# Shaping a nanobody against a bacterial hydrolase

An aspartate on one of this bacterial hydrolase's helices offers a negative charge right beside a greasy valine. Around them lie a strand, polar loops and a patch of aromatic side chains. Our binder is a nanobody, and all the structures and binding effects discussed here come from computation, not from measurement.

Target: MIKTLLIDIGGVLLTNGWDRHERAKAIEHFGLEPEEFAMRHEMAFEEHEVGRITLDQYLDRAVFYKPRTFTCPEFKEFMFAQSAELPDMIAFIKELKAKHGLVVAAVSNEGRELQQFRIKKFKMEEYIDSFLISSFLFWRKPGETIFQIALDVTQSNPAETVFIDNLKLSVEVATTLGIHGVHHVDVASTRAKLAELGLSL

Starting nanobody: EVQLVESGGGVVQPGGSLRLSCAASGSFNSINLSAWYRQAPGKQRELVALITSRDRINSADSVKGRFTISRVNAKDTVYLQMNSLRPEDTALYYCYMIVKIGRKLREYWGQGTLVTVSS

Co-folded model of the target and the binder:
């Protein structure tokens, strides 16, 4: 009997935070150098995503490596404005949690500042019981450690736990630990897969 | 409401030792994760070490071999034994816990205890 739901945030409950699409909008809006920005992003973002450097430090390296006509606060405002809810999935998870009495914990890769903003703005504490975030814990998906911490924090057995993520490799790693992996494509397919595990509405 | 109270901070010479403790009080079912974070002036708060309810321990590379986290469930207390202290360990050390209250998990922070390593 499934008792615990581990769930990704970006691409599942909310839009992605600072992925290729969001960065492309920033490149166009601010006139960034696409190839230079992409390279600098790749060199710095993982350190930010696991909490080793601040957002300001990341942006200093990726964006403000030369003088700009816009400020760091202006860039952050645009960056944070890209986030939006995915309401159909949120509604589904809220109903599922209530019906089956699930413990719901987020397992998410994201920088500290953006994720704190998103959790507060979208009131995610209303339906997520715990936030296991790469930048808070210094470990990220698809590494095994963050999943092991999640099982410990939720006091869960892998066989009673489902993990939902739109990233296939993360789902595969969770599955190797005995967790029931669900590769999220859309609400309808995820609903069907969860029903097969006894989590029907 | 749950409160976390740190103690054990102070001033110590390089190479010395300190033991931090953090006791949880209030109404809760269990402590599911305990951790110590630290924040030096002008720097971001960083994880020092954590211990889970199943005794999984993870520590920052900068403190491995010198700091040991442990817990005593009967006292609802987590400890950080800090040995071979260095000036760069000077920081405000924060206790952090994820606790279970009913079916919900809640996180709490202590107010911090200052550790100063200086000659």
């Amino acid at each position: 009997m499934i008792k615990t739901l581990l769930i990704d945030i970006g691409g599942v409950l909310l839009t992605n935070g600072w992925d290729r699409h969001e960065r492309a909008k920033a490149i166009e809006h601010f006139g960034l150098e696409p190839e230079e920005f992409a390279m600098r992003h790749e060199m710095a973002f993982e350190e930010h995503e696991v909490g080793r450097i601040t957002l300001d430090q990341y942006l200093d390296r990726a964006v403000f490596y030369k003088p700009r006509t816009f400020t760091c606060p202006e860039f952050k405002e645009f960056m944070f404005a890209q986030s939006a809810e995915l309401p159909d999935m949120i509604a589904f998870i809220k109903e599922l949690k209530a019906k089956h009495g699930l413990v719901v914990a987020a397992v998410s890769n994201e920088g500290r500042e953006l994720q704190q903003f998103r959790i507060k703005k979208f009131k995610m504490e209303e339906y997520i019981d715990s936030f296991l975030i790469s930048s808070f814990l210094f470990w990220r998906k698809p590494g095994e450690t963050i999943f092991q911490i999640a099982l410990d924090v939720t006091q869960s057995n892998p066989a009673e736990t489902v993990f939902i993520d739109n990233l296939k490799l993360s789902v595969e790693v969770a599955t190797t630990l005995g967790i029931h992996g669900v590769h999220h494509v859309d609400v309808a397919s995820t609903r069907a897969k969860l029903a097969e595990l006894g989590l029907s509405l | 409401e749950v409160q976390l109270v740190e103690s054990g901070g102070g001033v110590v010479q390089p190479g010395g030792s300190l033991r931090l403790s953090c006791a949880a009080s209030g109404s809760f079912n269990s402590i599911n994760l305990s951790a110590w974070y630290r924040q030096a002036p002008g720097k971001q708060r960083e994880l020092v070490a954590l211990i889970t309810s199943r005794d999984r321990i993870n520590s920052a590379d900068s403190v491995k071999g010198r700091f040991t986290i442990s817990r005593v469930n009967a006292k609802d207390t987590v400890y950080l034994q800090m040995n071979s202290l260095r000036p760069e360990d000077t920081a405000l050390y924060y206790c952090y816990m994820i606790v279970k209250i009913g079916r919900k998990l809640r996180e709490y922070w202590g107010q911090g205890t200052l550790v100063t390593v200086s000659s």

Numbering runs sequentially along each chain and follows no antibody scheme. At the start, the nanobody's CDR2 gathers around that aspartate, target D152, while CDR1 and CDR3 meet the valine, target V153. Every swap is made in the nanobody and judged against the template, meaning the best design so far.

## Trial 1

Problem: What does I98S do in CDR3?

Solution: It is expected to reduce affinity sharply. I98 rests against target V153, whereas serine makes no lasting contact. A small polar side chain probably leaves the valine poorly covered.

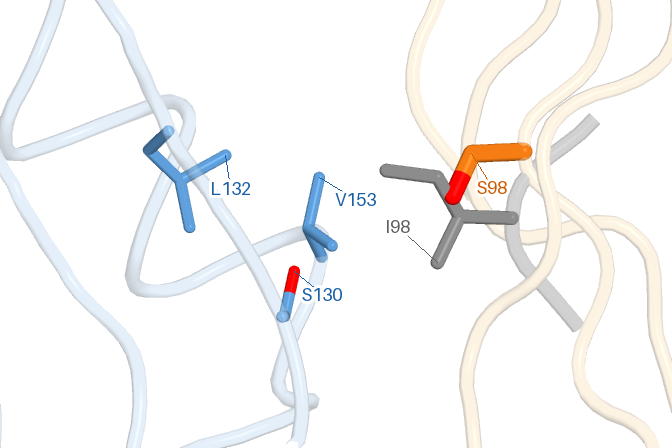
I98S near target S130, L132 and V153, with the old side chain gray, the new one orange and target residues blue. In every panel, a dashed line is a polar contact in that particular model; the text goes by what most predictions agree on, which may be fewer bonds.

## Trial 2

Problem: How does L33T + L50I + R56Y, spanning CDR1 and CDR2, fare?

Solution: It ranks far lower, and no reliable binding mode emerges. In the template, L33 touches target V153 and L50 grazes target L137 and I149. R56 hydrogen-bonds to target Q148 and forms a salt bridge with D152, which neutral tyrosine cannot do. Any of these swaps could be responsible.

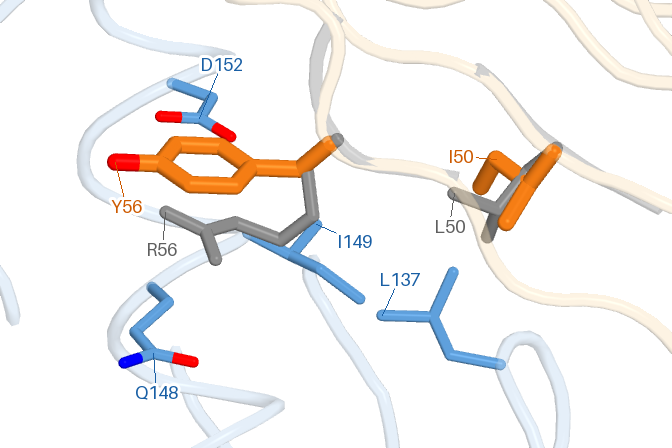
R56Y and L50I, overlaid on the template's pose, near target L137, Q148, I149 and D152.

## Trial 3

Problem: What happens with T52K + R56Y in CDR2?

Solution: The pair is predicted to be very harmful and leaves the pose uncertain. T52 normally hydrogen-bonds to target D152, and R56 pairs with its charge. Lysine may look like a natural partner for aspartate, but it could be too long for the threonine's place. Its effect cannot be separated from that of losing R56.

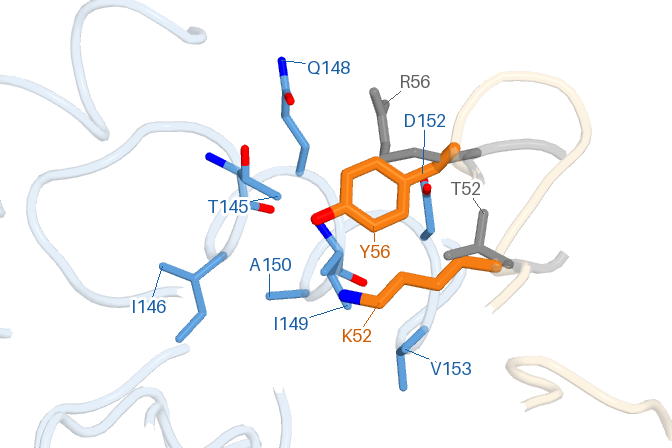
R56Y and T52K, superimposed on the template's pose, near target Q148, I149, D152 and V153.

## Trial 4

Problem: Where does R56I + N58Y + R103P, in CDR2 and CDR3, rank?

Solution: It ranks lower. I56 still lies against target Q148 but gives up the hydrogen bond there and the salt bridge to D152. Y58 touches target W139 as the asparagine did, and P103 loses a faint contact with target V103 and D129. The missing salt bridge is a plausible cause.

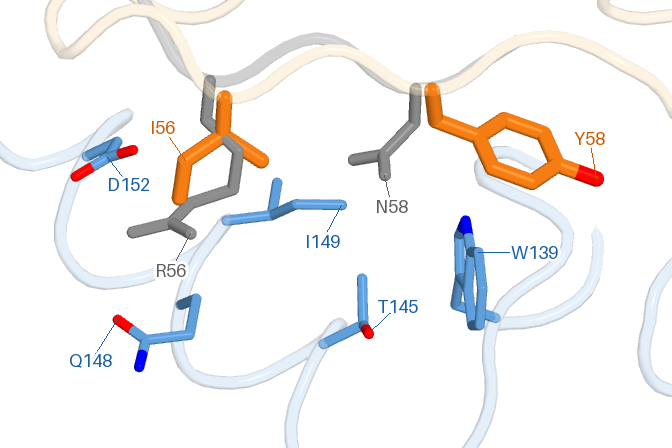
R56I and N58Y beside target W139, Q148 and D152.

## Trial 5

Problem: What is the effect of L50W in CDR2?

Solution: Predicted affinity falls steeply, and the complex has no dependable pose. L50 only brushes target L137 and I149, but a light contact need not mean spare room. Tryptophan may crowd the interface or disturb the nanobody itself.

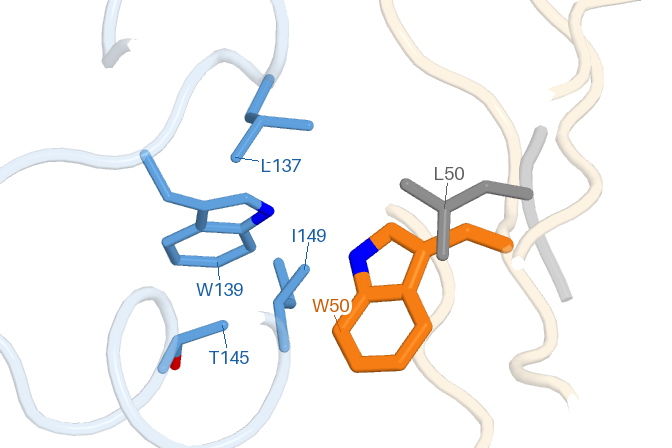
L50W near target L137, W139, T145 and I149.

## Trial 6

Problem: What comes of L33F + S53Y + L105F, one swap in each CDR?

Solution: The set is predicted to be harmless, ranking about level with the template, which stays. F33 extends from target V153 to L137 and I149. Y53 trades a hydrogen bond to the target D152 backbone for contact with Q155. F105 keeps target T154 and reaches V103 but leaves S130 and V153. Gains and losses may be cancelling.

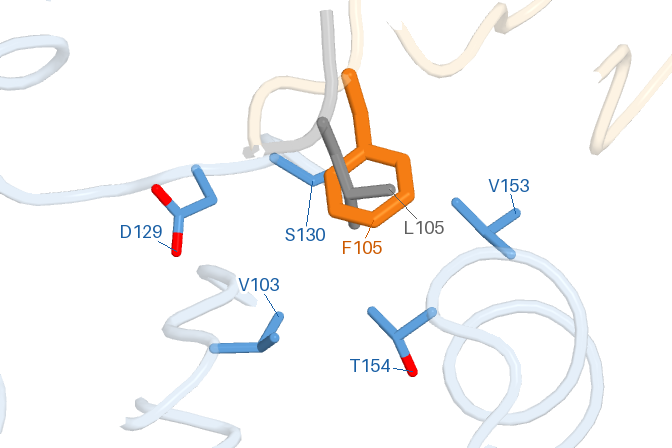
L105F among target V103, D129, S130, V153 and T154.

## Trial 7

Problem: How does L33S in CDR1 compare?

Solution: It ranks far lower, with no convincing pose. Serine is poorly suited to replace the leucine's hydrophobic contact with target V153. As at position 98, the valine seems to need a nonpolar neighbor of some size.

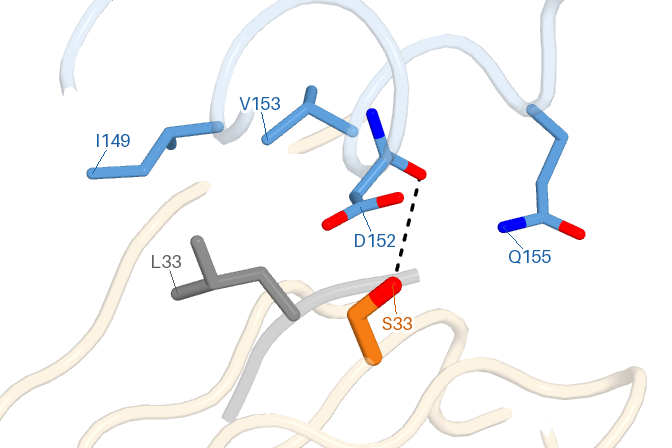
L33S near target I149, D152, V153 and Q155.

## Trial 8

Problem: What does S53T do in CDR2?

Solution: It is expected to enhance affinity, and the variant becomes the template. The serine's hydrogen bond to the target D152 backbone disappears, and threonine only skims D152 and Q155, so the contacts do not explain the gain. The branched side chain might steady the loop.

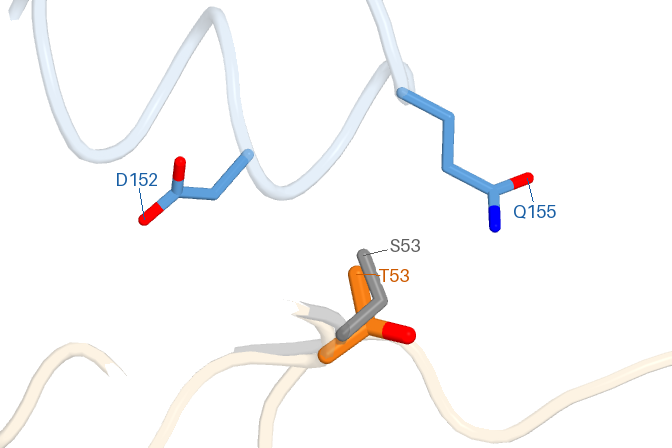
S53T beside target D152 and Q155.

## Trial 9

Problem: How does N32D + Y96N, in CDR1 and CDR3, perform?

Solution: It is predicted to be strongly harmful, and no trustworthy pose is found. N32 hydrogen-bonds to the backbone of target V153, while Y96 lightly touches target L137. Aspartate lacks asparagine's donor group and brings negative charge near target D152. Either that or the loss of the aromatic ring could matter.

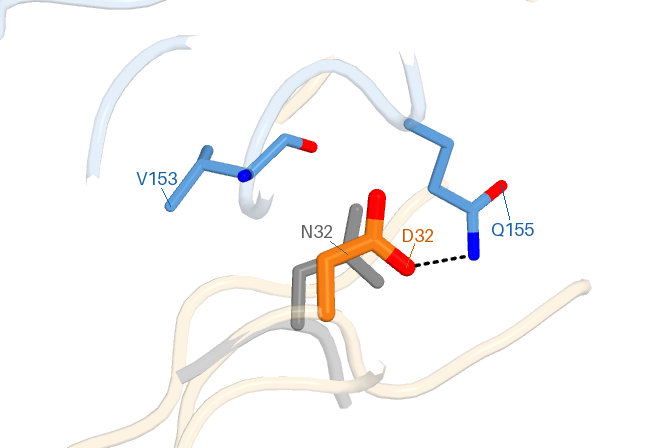
N32D next to target V153 and Q155.

## Trial 10

Problem: What follows from L50S + R54I + R56K in CDR2?

Solution: The variant ranks far lower and cannot be placed with confidence. In the template, R54 forms a salt bridge with target D152 and hydrogen-bonds to the backbone of L151, Q155 and S156. Isoleucine's side chain can do neither. Lysine keeps the charge at 56, but the set also removes L50 from beside target W139 and I149, so blame remains open.

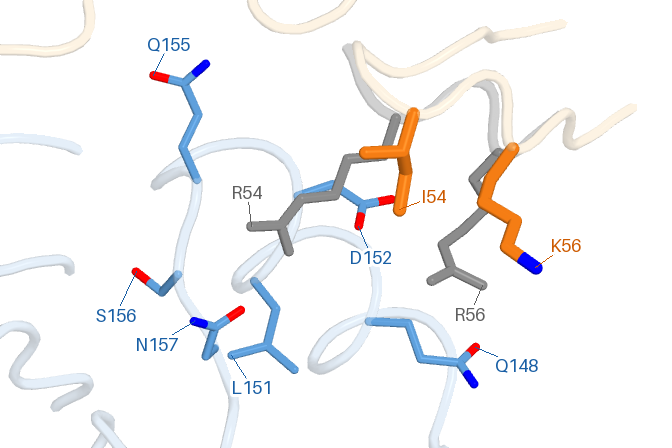
R54I and R56K, laid over the template's pose, near target Q148, L151, D152, Q155 and S156.

## Trial 11

Problem: What about L105F + R106H in CDR3?

Solution: This pair is predicted to be helpful and is carried forward. F105 retains the leucine's backbone hydrogen bond with target D129 and its packing against S130 and V153, and now also presses on D129 and T154. Neither side chain at 106 holds a steady contact. The broader ring is the likelier contributor, though it is never tested alone.

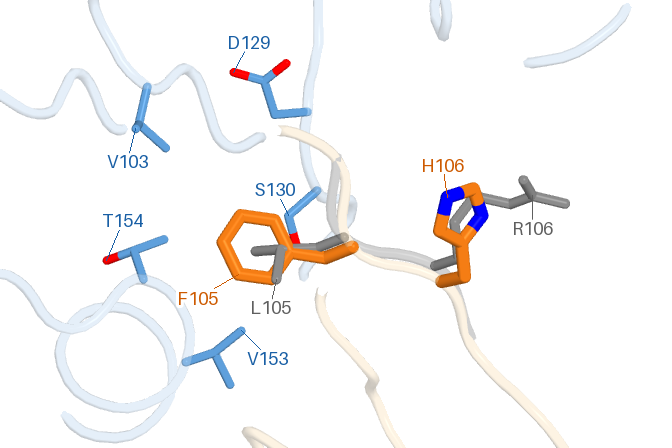
L105F and R106H with target V103, D129, S130, V153 and T154.

## Trial 12

Problem: How does T53S + R54K + F105R, in CDR2 and CDR3, fare?

Solution: A large reduction in affinity is expected. S53 regains its hydrogen bond to the target D152 backbone, but this undoes an earlier improvement. K54 still touches D152, yet loses the salt bridge and backbone hydrogen bonds, suggesting that arginine's shape matters beyond its charge. R105 hydrogen-bonds to the target V153 backbone but no longer packs against V153 or D129.

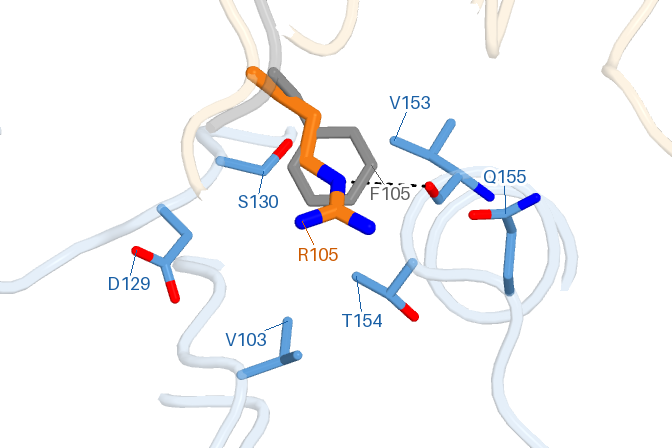
F105R near target D129, S130, V153 and T154.

## Trial 13

Problem: What results from N32Y + R54Q + R56N, in CDR1 and CDR2?

Solution: It ranks far below the template, without a credible pose. Neutral amides cannot reproduce the salt bridges from R54 and R56 to target D152. Tyrosine also replaces the compact N32, which bonds to the target V153 backbone, so both charge and fit may suffer.

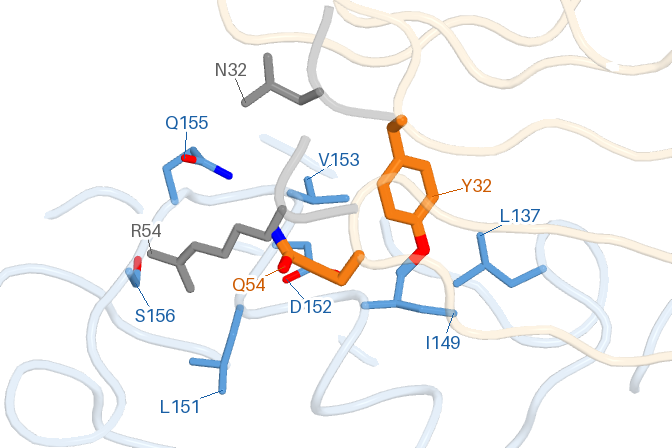
R54Q and N32Y near target L151, D152, V153, Q155 and S156.

## Trial 14

Problem: What does N32R + L33W do in CDR1?

Solution: It is predicted to be very harmful. Locally it looks attractive: R32 keeps the bond to the target V153 backbone and reaches Q155, while W33 adds target L137 and I149. Elsewhere, some contacts form, but framework Y37 and L47 let go of target F136 and F138. The extra bulk may shift the whole nanobody, although the contacts do not settle this.

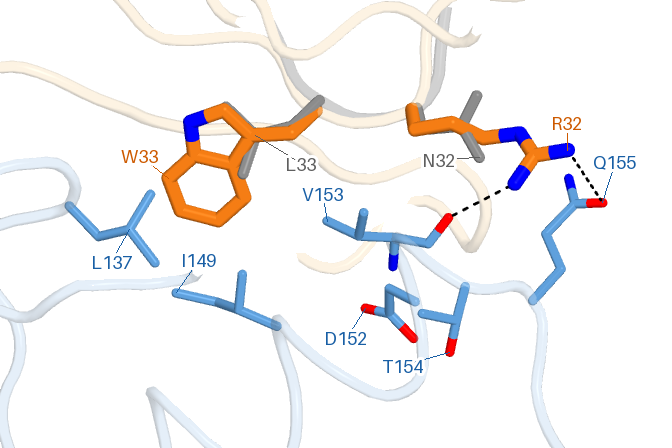
N32R and L33W against target L137, I149, V153 and Q155.

## Trial 15

Problem: Where does N58Y + H106K + E107L, in CDR2 and CDR3, rank?

Solution: It ranks far higher and becomes the template. L107 packs against target F136, which glutamate hardly touched, and leucine is a natural partner for that ring. Y58 keeps the contact with target W139, while position 106 still has no stable partner. In the framework, Q44 gains a hydrogen bond to target E47 and R45 pairs backbones with target R52, as Y37 loses its bond to F136.

No single swap can claim the gain. N58Y also appears in the lower-ranked trial 4, where R56 is missing.

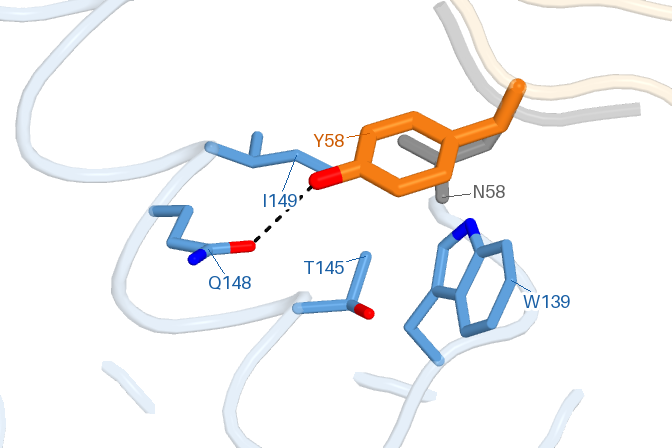
N58Y beside target W139, T145, Q148 and I149.

## Trial 16

Problem: What is the effect of R54S + R103G + L107D, in CDR2 and CDR3?

Solution: The set is expected to reduce affinity greatly. S54 hydrogen-bonds to target Q155 but loses the D152 salt bridge and the arginine's wider backbone network. G103 gives up a bond to the target L102 backbone, and charged D107 scarcely meets target F136. Framework R45 also leaves target R52. A new salt bridge from nanobody K104 to target D129 apparently cannot compensate.

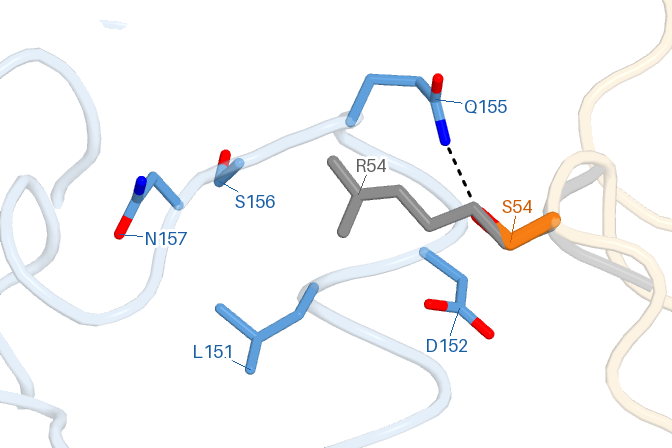
R54S near target L151, D152, Q155 and S156.

## Trial 17

Problem: How does N32W + Y58W + Y96H, across the three CDRs, compare?

Solution: It ranks far lower, and its pose is unresolved. The swaps replace N32 at target V153, Y58 at target W139, and Y96, which by now packs against target L137 and F138. The tryptophans may be too bulky or the histidine too polar, but their effects cannot be separated.

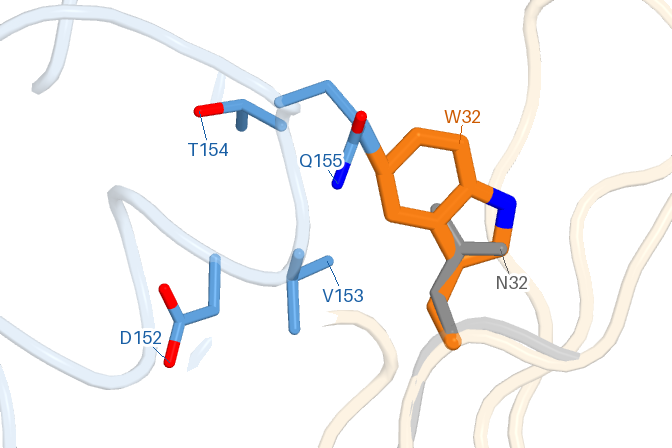
N32W near target D152, V153, T154 and Q155.

## What this target wants

The best design comes from trial 15. It carries S53T + N58Y + L105F + R106K + E107L relative to the start, ranks far higher, and has a confidently predicted interface.

Final nanobody: EVQLVESGGGVVQPGGSLRLSCAASGSFNSINLSAWYRQAPGKQRELVALITTRDRIYSADSVKGRFTISRVNAKDTVYLQMNSLRPEDTALYYCYMIVKIGRKFKLYWGQGTLVTVSS

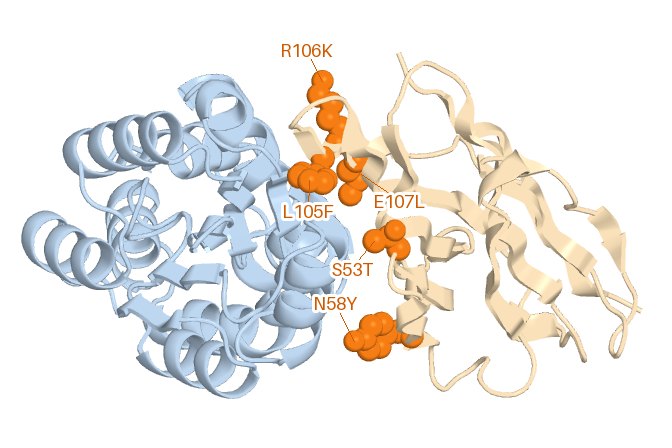
The final complex, with the target pale blue, the nanobody pale orange and side chains that differ from the start as orange spheres.

Around target D152, the predictions favor nanobody R54 and R56 for salt bridges, T52 for a hydrogen bond, and threonine over serine at 53. Every variant replacing either arginine ranks lower, even with lysine, though each carries other swaps too.

At target V153, they favor hydrophobic side chains at nanobody 33 and 98, with compact N32 bonding to the target backbone. F105 extends this cover toward target S130 and T154. The target's patch of F136, L137, F138 and W139 appears to suit nonpolar and aromatic partners, namely L107, Y96 and Y58, supported by framework Y37 and L47.

The clearest swaps to avoid are serine at 33 or 98 and tryptophan at 50, each predicted to be very harmful on its own. Combined swaps also caution against bulk at 32, acidic side chains at 32 or 107, and giving up the arginines that meet target D152.